# Recognizing an acidic surface on an IrrE-like domain

An aspartate flanked by leucine and phenylalanine marked the middle of this site, placing a negative charge among nonpolar side chains. It belonged to the target, an IrrE N-terminal-like domain-containing protein from Bacillota, which was paired with a 92-residue minibinder. All structures and changes in binding described here were computed, not measured.

Target sequence: MNGILEFIKEVCEDLCISIPDSIVTDDKKFNQGTQLAALAYENEKSILYLRTKYEYGDVDMAFAIAHELRHKYQIDTHVFDFDNYKTSDKLSIREYNLQSEEVDANAYAYIVLLDFFKLKVDFKLLLKDDVVADTIMKRVDVIVENEYEYE

Starting binder: GFFFRHDGSSSYEGLTPQERRLKVAARKSAIILLAYYGEAEKDPKVREVLRNIRSANAEQLREYARVLIEQLKKIDKEVARRKIKILRKLLQ

The two are predicted to dock like this:
């Protein structure tokens, strides 16, 4: 738990955002699925939900956390398009993953895993959809070029 | 390991603003190198950079940046070329 909290703090520092108002473990939310983390806003307060009972390694949890913290960044900087964003139950897997918010969050999490753990995610293998994988990797280049340049 | 434990002080502690900018640029250059040129890890100097970049002090950062520049030249991508330019500017 302390290691996860320190990781969250470092990612938030890199993103220039505040940490979530609450960080909560709730295995009921994640009982049957593969989802490891979720971000929610309730009464303008951010809550990061974490799964504690999972068969995946700490690296998978780190990816999930970085993905959700990137959503917090998108929301806090007012670039998350609430009007057009659709949840996974309303779209095909391809359509869901191609939403700009999901492409951006997956691209950022890829960067975090390389930066923090020297681990290269293979989206072509994981997603089995070369169009989605290539789209995410184009966004990786954009994030690295634009958000890490200094004038 | 993969346990999320840190040894304490911030990886940027004790660095001037320009040294912090160099560290960020070097970290991101290492990301580009790992993403697009995995062959770089065959070089012991590169392995040392990748292992130590997050904890590097100012003197180490300058040497690591020079190593990264040479490796980035081998990547035919605009993002790599732009990082070379940034690193060179920060080393001046």
């Amino acid at each position: 738990m302390n290691g996860i909290l320190e990781f969250i703090k470092e990612v938030c520092e890199d993103l220039c955002i505040s940490i979530p108002d609450s960080i909560v473990t709730d295995d009921k939310k994640f009982n049957q699925g593969t989802q490891l983390a979720a971000l929610a806003y309730e009464n303008e307060k951010s809550i990061l939900y974490l799964r504690t009972k999972y068969e995946y390694g700490d690296v998978d949890m780190a990816f999930a956390i970085a993905h959700e913290l990137r959503h917090k960044y998108q929301i806090d900087t007012h670039v998350f398009d609430f009007d057009n964003y659709k949840t996974s139950d309303k779209l095909s897997i391809r359509e869901y993953n191609l939403q700009s918010e999901e492409v951006d969050a997956n691209a950022y999490a890829y960067i975090v895993l390389l930066d923090f753990f020297k681990l290269k995610v293979d989206f072509k293998l994981l997603l089995k959809d070369d169009v989605v994988a290539d789209t995410i990797m184009k966004r990786v280049d954009v994030i690295v070029e634009n958000e890490y340049e200094y004038e | 390991g993969f346990f999320f434990r840190h040894d304490g002080s911030s990886s940027y502690e004790g660095l001037t603003p320009q040294e912090r900018r160099l560290k960020v640029a070097a970290r991101k250059s290492a990301i580009i190198l790992l993403a697009y040129y995995g062959e770089a890890e065959k070089d012991p100097k590169v392995r040392e950079v990748l292992r130590n970049i997050r904890s590097a002090n100012a003197e180490q950062l300058r040497e690591y940046a020079r190593v990264l520049i040479e490796q980035l030249k081998k990547i035919d991508k605009e993002v790599a070329r732009r990082k070379i330019k940034i690193l060179r500017k920060l080393l001046q």

That aspartate, the target's Asp115, met Arg27 and Ile31 of the binder's first helix and Arg54 of its third. On one side, the binder's N-terminal loop covered a patch around target Phe7. On the other, its fifth helix approached the target's acidic C-terminal region. Each design was made from the best design so far, and its swaps were carried forward only if the prediction improved.

## The central helix and its flanks

The first swap, I31K, replaced an isoleucine that rested against target Ile111, Leu114 and Asp115. It was predicted to diminish binding, and the binder could not be placed reliably. Although lysine can pair with aspartate, burying its charge beside the nonpolar residues probably cost more than such a pairing could repay.

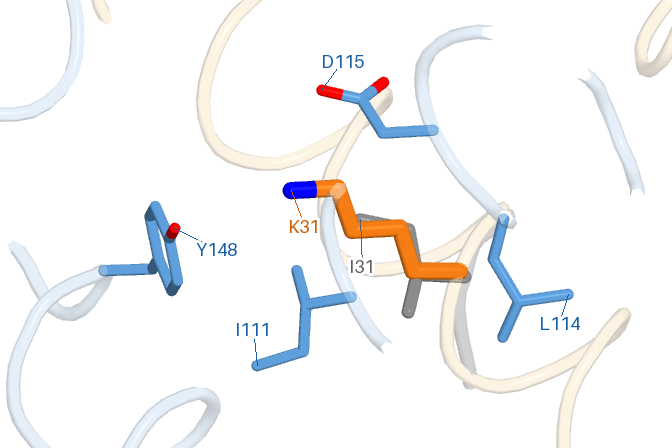
I31K overlaid on the earlier pose, with the old side chain gray, the new one orange, and target Ile111, Leu114, Asp115 and Tyr148 blue. Dashes in these pictures mark polar contacts in a single prediction; only those that persist from model to model count as bonds in the text.

In the fifth helix, R82M/K83H changed an arginine paired with target Glu145 and a lysine hydrogen-bonded to the backbone of target Val144. The combination was predicted to be neutral. Met82 found no lasting partner, and His83 only grazed target Tyr148 and Tyr150. The binder shifted, bringing its Ile86 against Tyr150, which may have helped offset the losses.

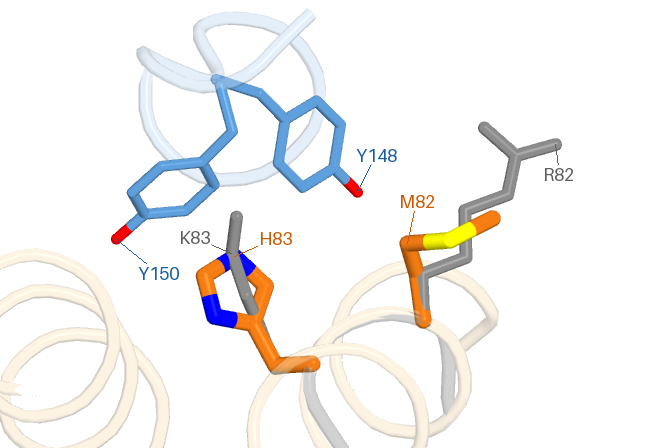
R82M/K83H near target Tyr148 and Tyr150, with the old binder overlaid on the new pose.

F4P/R54E altered separate regions. The loop residue Phe4 lay among target Gly3, Ile4, Phe7, Asp58, Ala62 and Phe117, while Arg54 formed salt bridges with target Glu10 and Asp115. This design came out behind in the prediction, with no dependable bound arrangement. Lost aromatic packing and repulsion between carboxylates were both plausible causes.

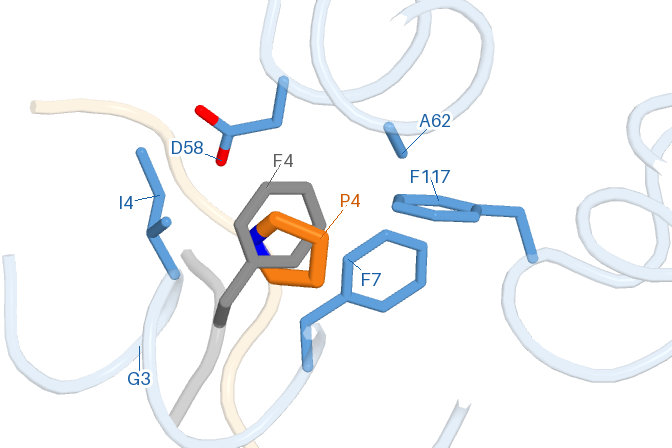
F4P amid target Gly3, Ile4, Phe7, Asp58, Ala62 and Phe117.

On the first helix, K28I/I32Y replaced a lysine that brushed target Val144 and an isoleucine seated against it. The modelled interface deteriorated, and its geometry became uncertain. Tyrosine may have been too bulky, or the lysine's charge may have been useful near so acidic a surface.

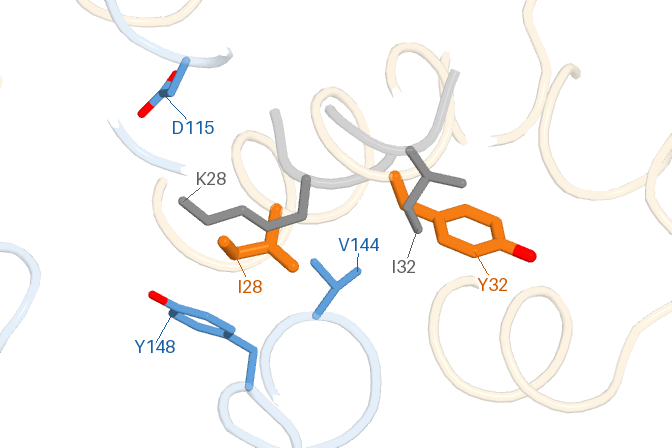
K28I/I32Y beside target Asp115, Val144 and Tyr148.

I32Y/A35E combined the same tyrosine with a swap at Ala35, which touched target Tyr110 and made a backbone hydrogen bond to target Lys120. The pair was predicted to be deleterious, and no trustworthy pose emerged. Suspicion fell on the shared tyrosine, though it was never tested alone.

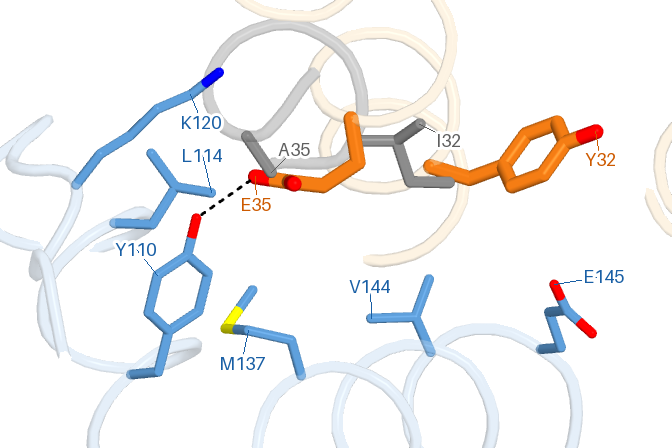
I32Y/A35E with target Tyr110, Leu114, Lys120 and Val144.

## The charged rim and the third helix

F3V/E78R changed peripheral residues: Phe3 only skimmed target Asp58, and Glu78 on the fifth helix had no consistent partner. The modelled interface improved greatly, making this the best design so far. Val3 remained marginal, but Arg78 formed a salt bridge with target Glu149, and in a shifted pose the binder's Ser11 hydrogen-bonded to target Glu10. Removing a negative charge near the target's acidic tail was a likely contributor, although neither swap was isolated.

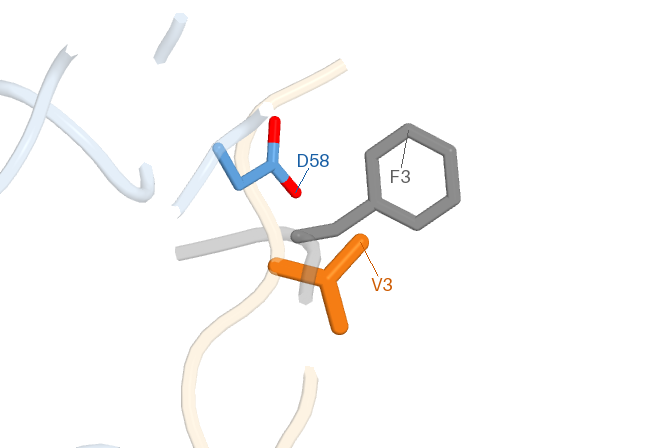
F3V next to target Asp58.

R21W/R54M exchanged a first-helix arginine in glancing contact with target Glu151, along with the arginine that bridged target Glu10 and Asp115 and leaned on Phe116. The design fell far behind in the prediction and had no well-defined placement. Methionine keeps a long chain but cannot form salt bridges, so this result, like the earlier one involving glutamate, suggested a need for positive charge at position 54.

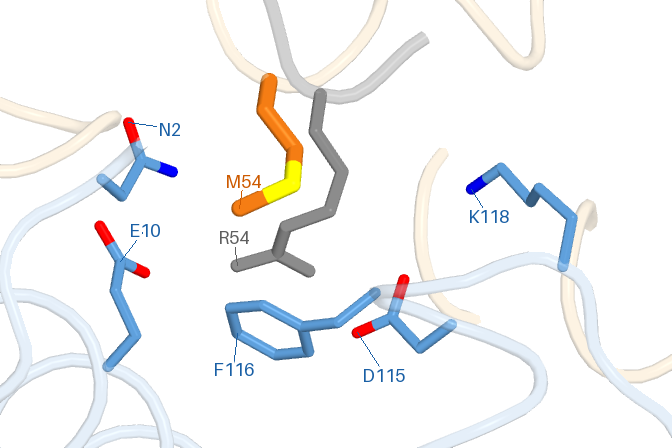
R54M among target Glu10, Asp115, Phe116 and Lys118.

L50E concerned a third-helix leucine with a backbone hydrogen bond to target Lys118. It was predicted to diminish binding sharply. That bond survived, but the glutamate gained no salt bridge, and the binder lost contacts from Glu41 to target Lys120 and from Phe2 to target Phe7. A nearby lysine apparently did not compensate for putting a charge in place of leucine.

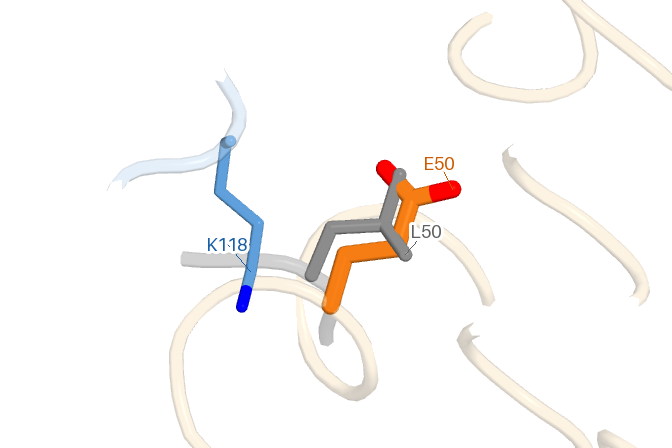
L50E beside target Lys118.

## The face of the first helix

By this stage, binder Lys28 lay against target Tyr148 and hydrogen-bonded to the backbone of Tyr150. With K28R, the modelled interface deteriorated. Arginine preserved both interactions, so the local contacts did not explain the result, although the same distant Glu41 and Phe2 contacts disappeared.

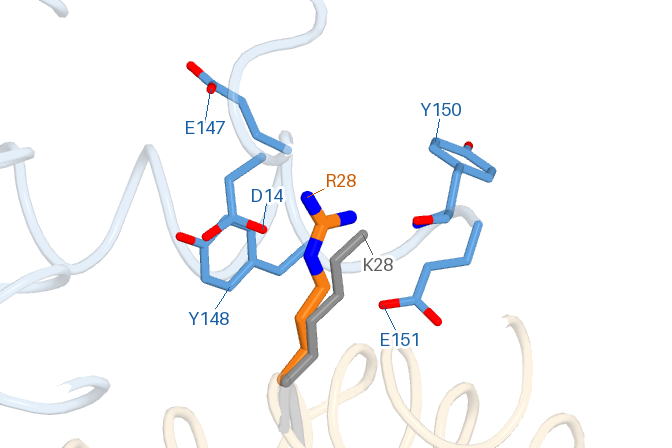
K28R with target Asp14, Tyr148, Tyr150 and Glu151.

I31V trimmed one carbon from the side chain lodged against target Ile111, Asp115 and Tyr148. It was predicted to boost binding substantially and was carried forward. Val31 gave up Ile111 but kept the others, while the binder's Tyr36, Leu50 and Val79 gained contacts with target Asp141, Lys118 and Tyr148, respectively. A smaller side chain that remained nonpolar may have let the surrounding surfaces settle together.

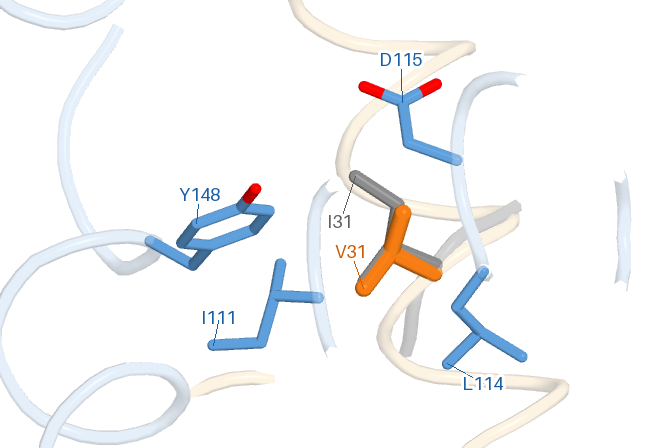
I31V against target Ile111, Leu114, Asp115 and Tyr148.

One helical turn along, L34F enlarged a leucine that touched target Leu114. The swap was predicted to be deleterious. Phenylalanine additionally reached target Lys118 and Lys120, but binder Glu41 lost its salt bridge to Lys120 and binder Val79 left target Tyr148. The ring perhaps gained its local contacts at the expense of the wider fit.

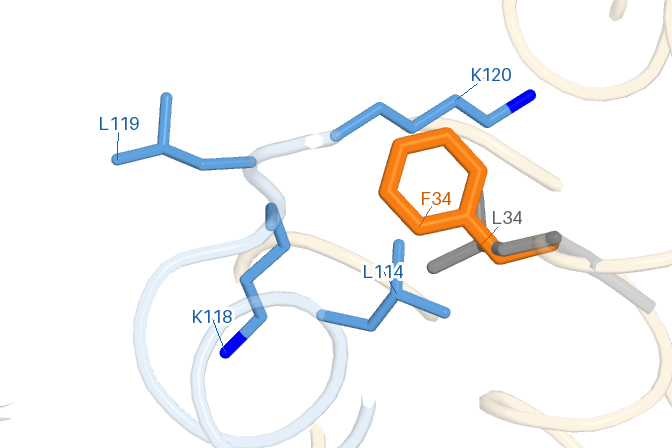
L34F near target Leu114, Lys118, Leu119 and Lys120.

## The N-terminal loop and the helical contacts

F4I/H6T replaced the phenylalanine on the target's Phe7 patch and a histidine that touched target Gly3, Glu6 and Phe7, hydrogen-bonding to the last one's backbone. Predicted binding was essentially unchanged, and the swaps were not kept. Ile4 retained only Phe7, and Thr6 made no stable contact. This stretch of loop seemed more tolerant than its extensive packing implied.

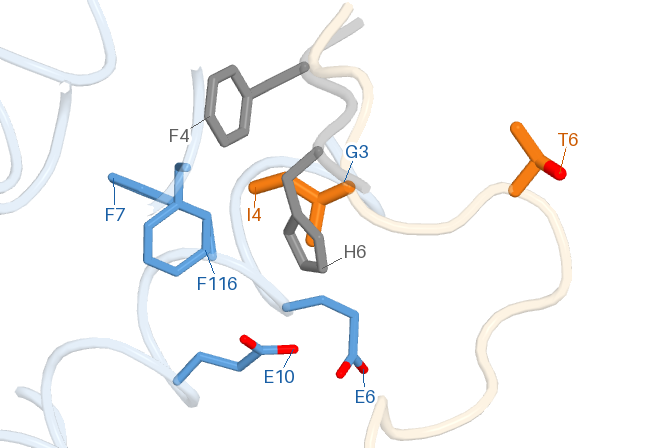
F4I/H6T near target Gly3, Glu6, Phe7 and Phe116, with the old binder overlaid on the new pose.

A56V/R82Y changed a loop alanine with no regular target contact and the arginine now paired with target Glu149. In the prediction, it came out behind. Val56 remained unengaged, while Tyr82 lay against Glu149 without a salt bridge. The lost charge may have mattered in this pose, but methionine had been tolerated there earlier, so the ring's bulk or the valine could also have been responsible.

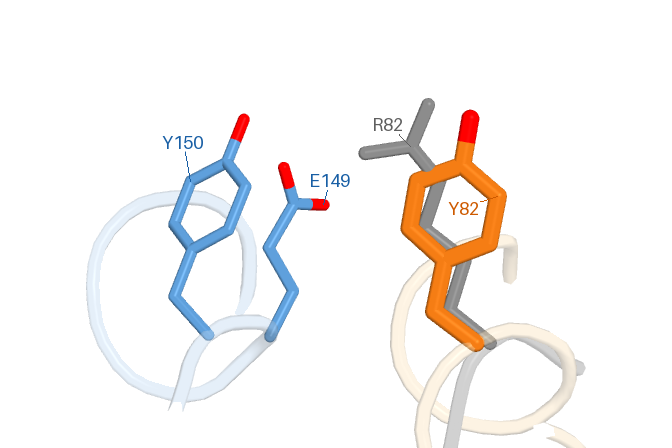
R82Y beside target Glu149 and Tyr150.

R82H/K83D replaced that arginine together with the lysine that hydrogen-bonded to the backbones of target Tyr148 and Tyr150. The modelled interface deteriorated severely, leaving no reliable pose. Since both positive charges had earlier been removed with little effect, the likelier problem was the introduction of aspartate beside an acidic tail.

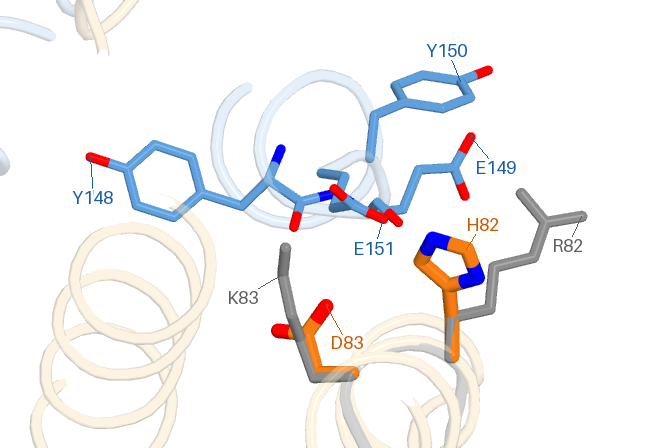
R82H/K83D overlaid on the earlier pose, with target Tyr148, Glu149, Tyr150 and Glu151.

V3F/A35I enlarged lightly engaged residues: Val3 brushed target Met1 and Asp58, and Ala35 scarcely reached target Leu114. The pair was predicted to be beneficial and gave the new best design so far. The restored Phe3 now nestled among target Ile4, Asp58, Met61 and Ala62, while Ile35 pressed against Leu114. Both plausibly buried more nonpolar surface, and their shares could not be separated.

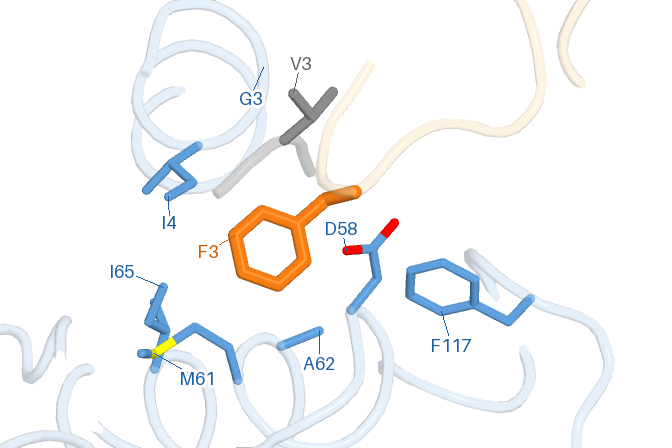
V3F among target Ile4, Asp58, Met61 and Ala62, with the old binder overlaid on the new pose.

In F4Y/K77N, the outgoing phenylalanine touched target Gly3, Phe7 and Phe116, and the outgoing loop lysine paired with target Glu145. Together the swaps were predicted to diminish binding. Tyr4 hydrogen-bonded to target Glu10, but binder Arg27 lost its salt bridge to that residue, and Asn77 held no steady partner. The new hydrogen bond was probably a poor trade for those ion pairs.

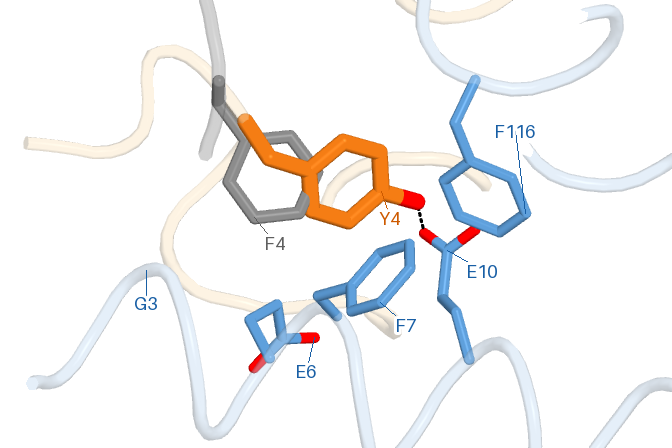
F4Y with target Gly3, Glu6, Phe7, Glu10 and Phe116.

F2A/R78W removed a ring lying on target Ile4, Asp58 and Met61, as well as an arginine paired with target Glu149. The design finished about level in the prediction and was not adopted. Ala2 had no persistent contact, and Trp78 merely grazed Glu149. This suggested that avoiding glutamate at position 78 counted for more than making a salt bridge.

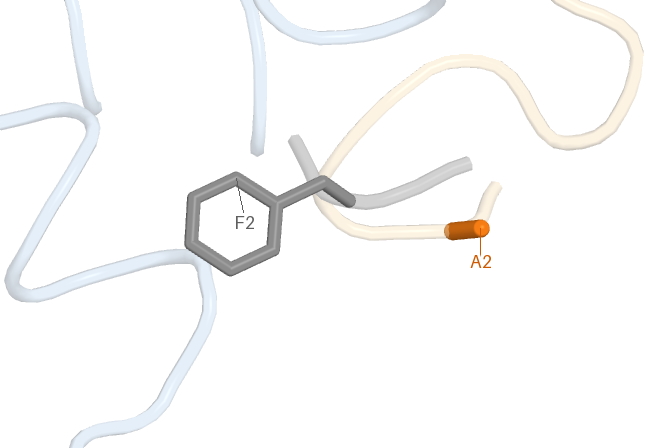
F2A, with the old binder overlaid on the new pose and no target residue near enough to show.

R27H/I86M replaced the first-helix arginine that bridged target Glu10, Asp14 and Asp115, and a fifth-helix isoleucine resting on target Glu151. It was predicted to be strongly deleterious. Met86 kept its neighbour, but His27 retained only packing and a hydrogen bond with Asp115, and the binder shifted. Histidine, shorter and mostly uncharged, probably could not hold the acidic cluster as arginine had.

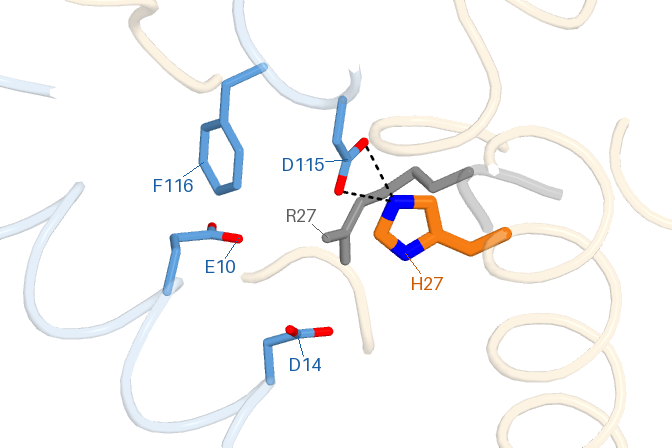
R27H facing target Glu10, Asp14, Asp115 and Phe116.

## The interface as a whole

The best design overall was the one produced by V3F/A35I. It differed from the start by I31V/A35I/E78R and came out far ahead of it in the prediction, with a confidently modelled interface.

Final binder: GFFFRHDGSSSYEGLTPQERRLKVAARKSAVILLIYYGEAEKDPKVREVLRNIRSANAEQLREYARVLIEQLKKIDKRVARRKIKILRKLLQ

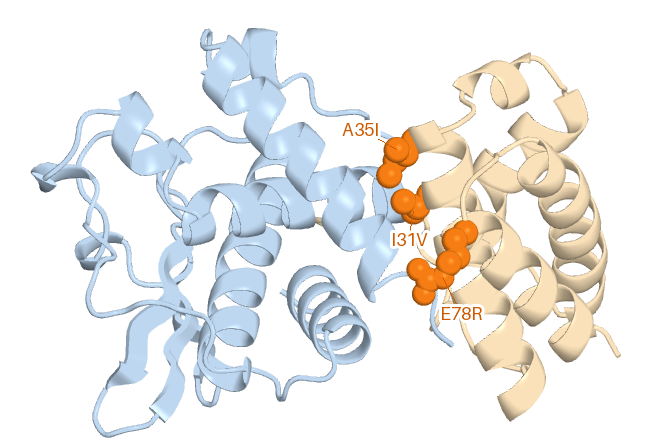
The final complex, with the target pale blue, the binder pale orange and the side chains that differ from the start as orange spheres.

The predictions favored a binder with arginines at positions 27 and 54, facing the acidic cluster around target Glu10 and Asp115, although both were tested only in paired swaps. Beside them, they favored a closely fitted aliphatic surface over target Leu114: valine at 31, the clearest single gain, with leucine at 34 and probably isoleucine at 32 and 35. Lysine was preferred to arginine at 28, and leucine to glutamate at 50.

At the edges, the favored designs laid nonpolar loop residues, including Phe3 and Phe4, over target Ile4 and Phe7, and offered basic residues at 77, 78, 82 and 83 to the acidic C-terminal region. Both edges tolerated some lost contacts. The predictions argued against lysine at 31, aromatic bulk at 34 and probably 32, and acidic side chains at 50 and probably 54, 78 and 83.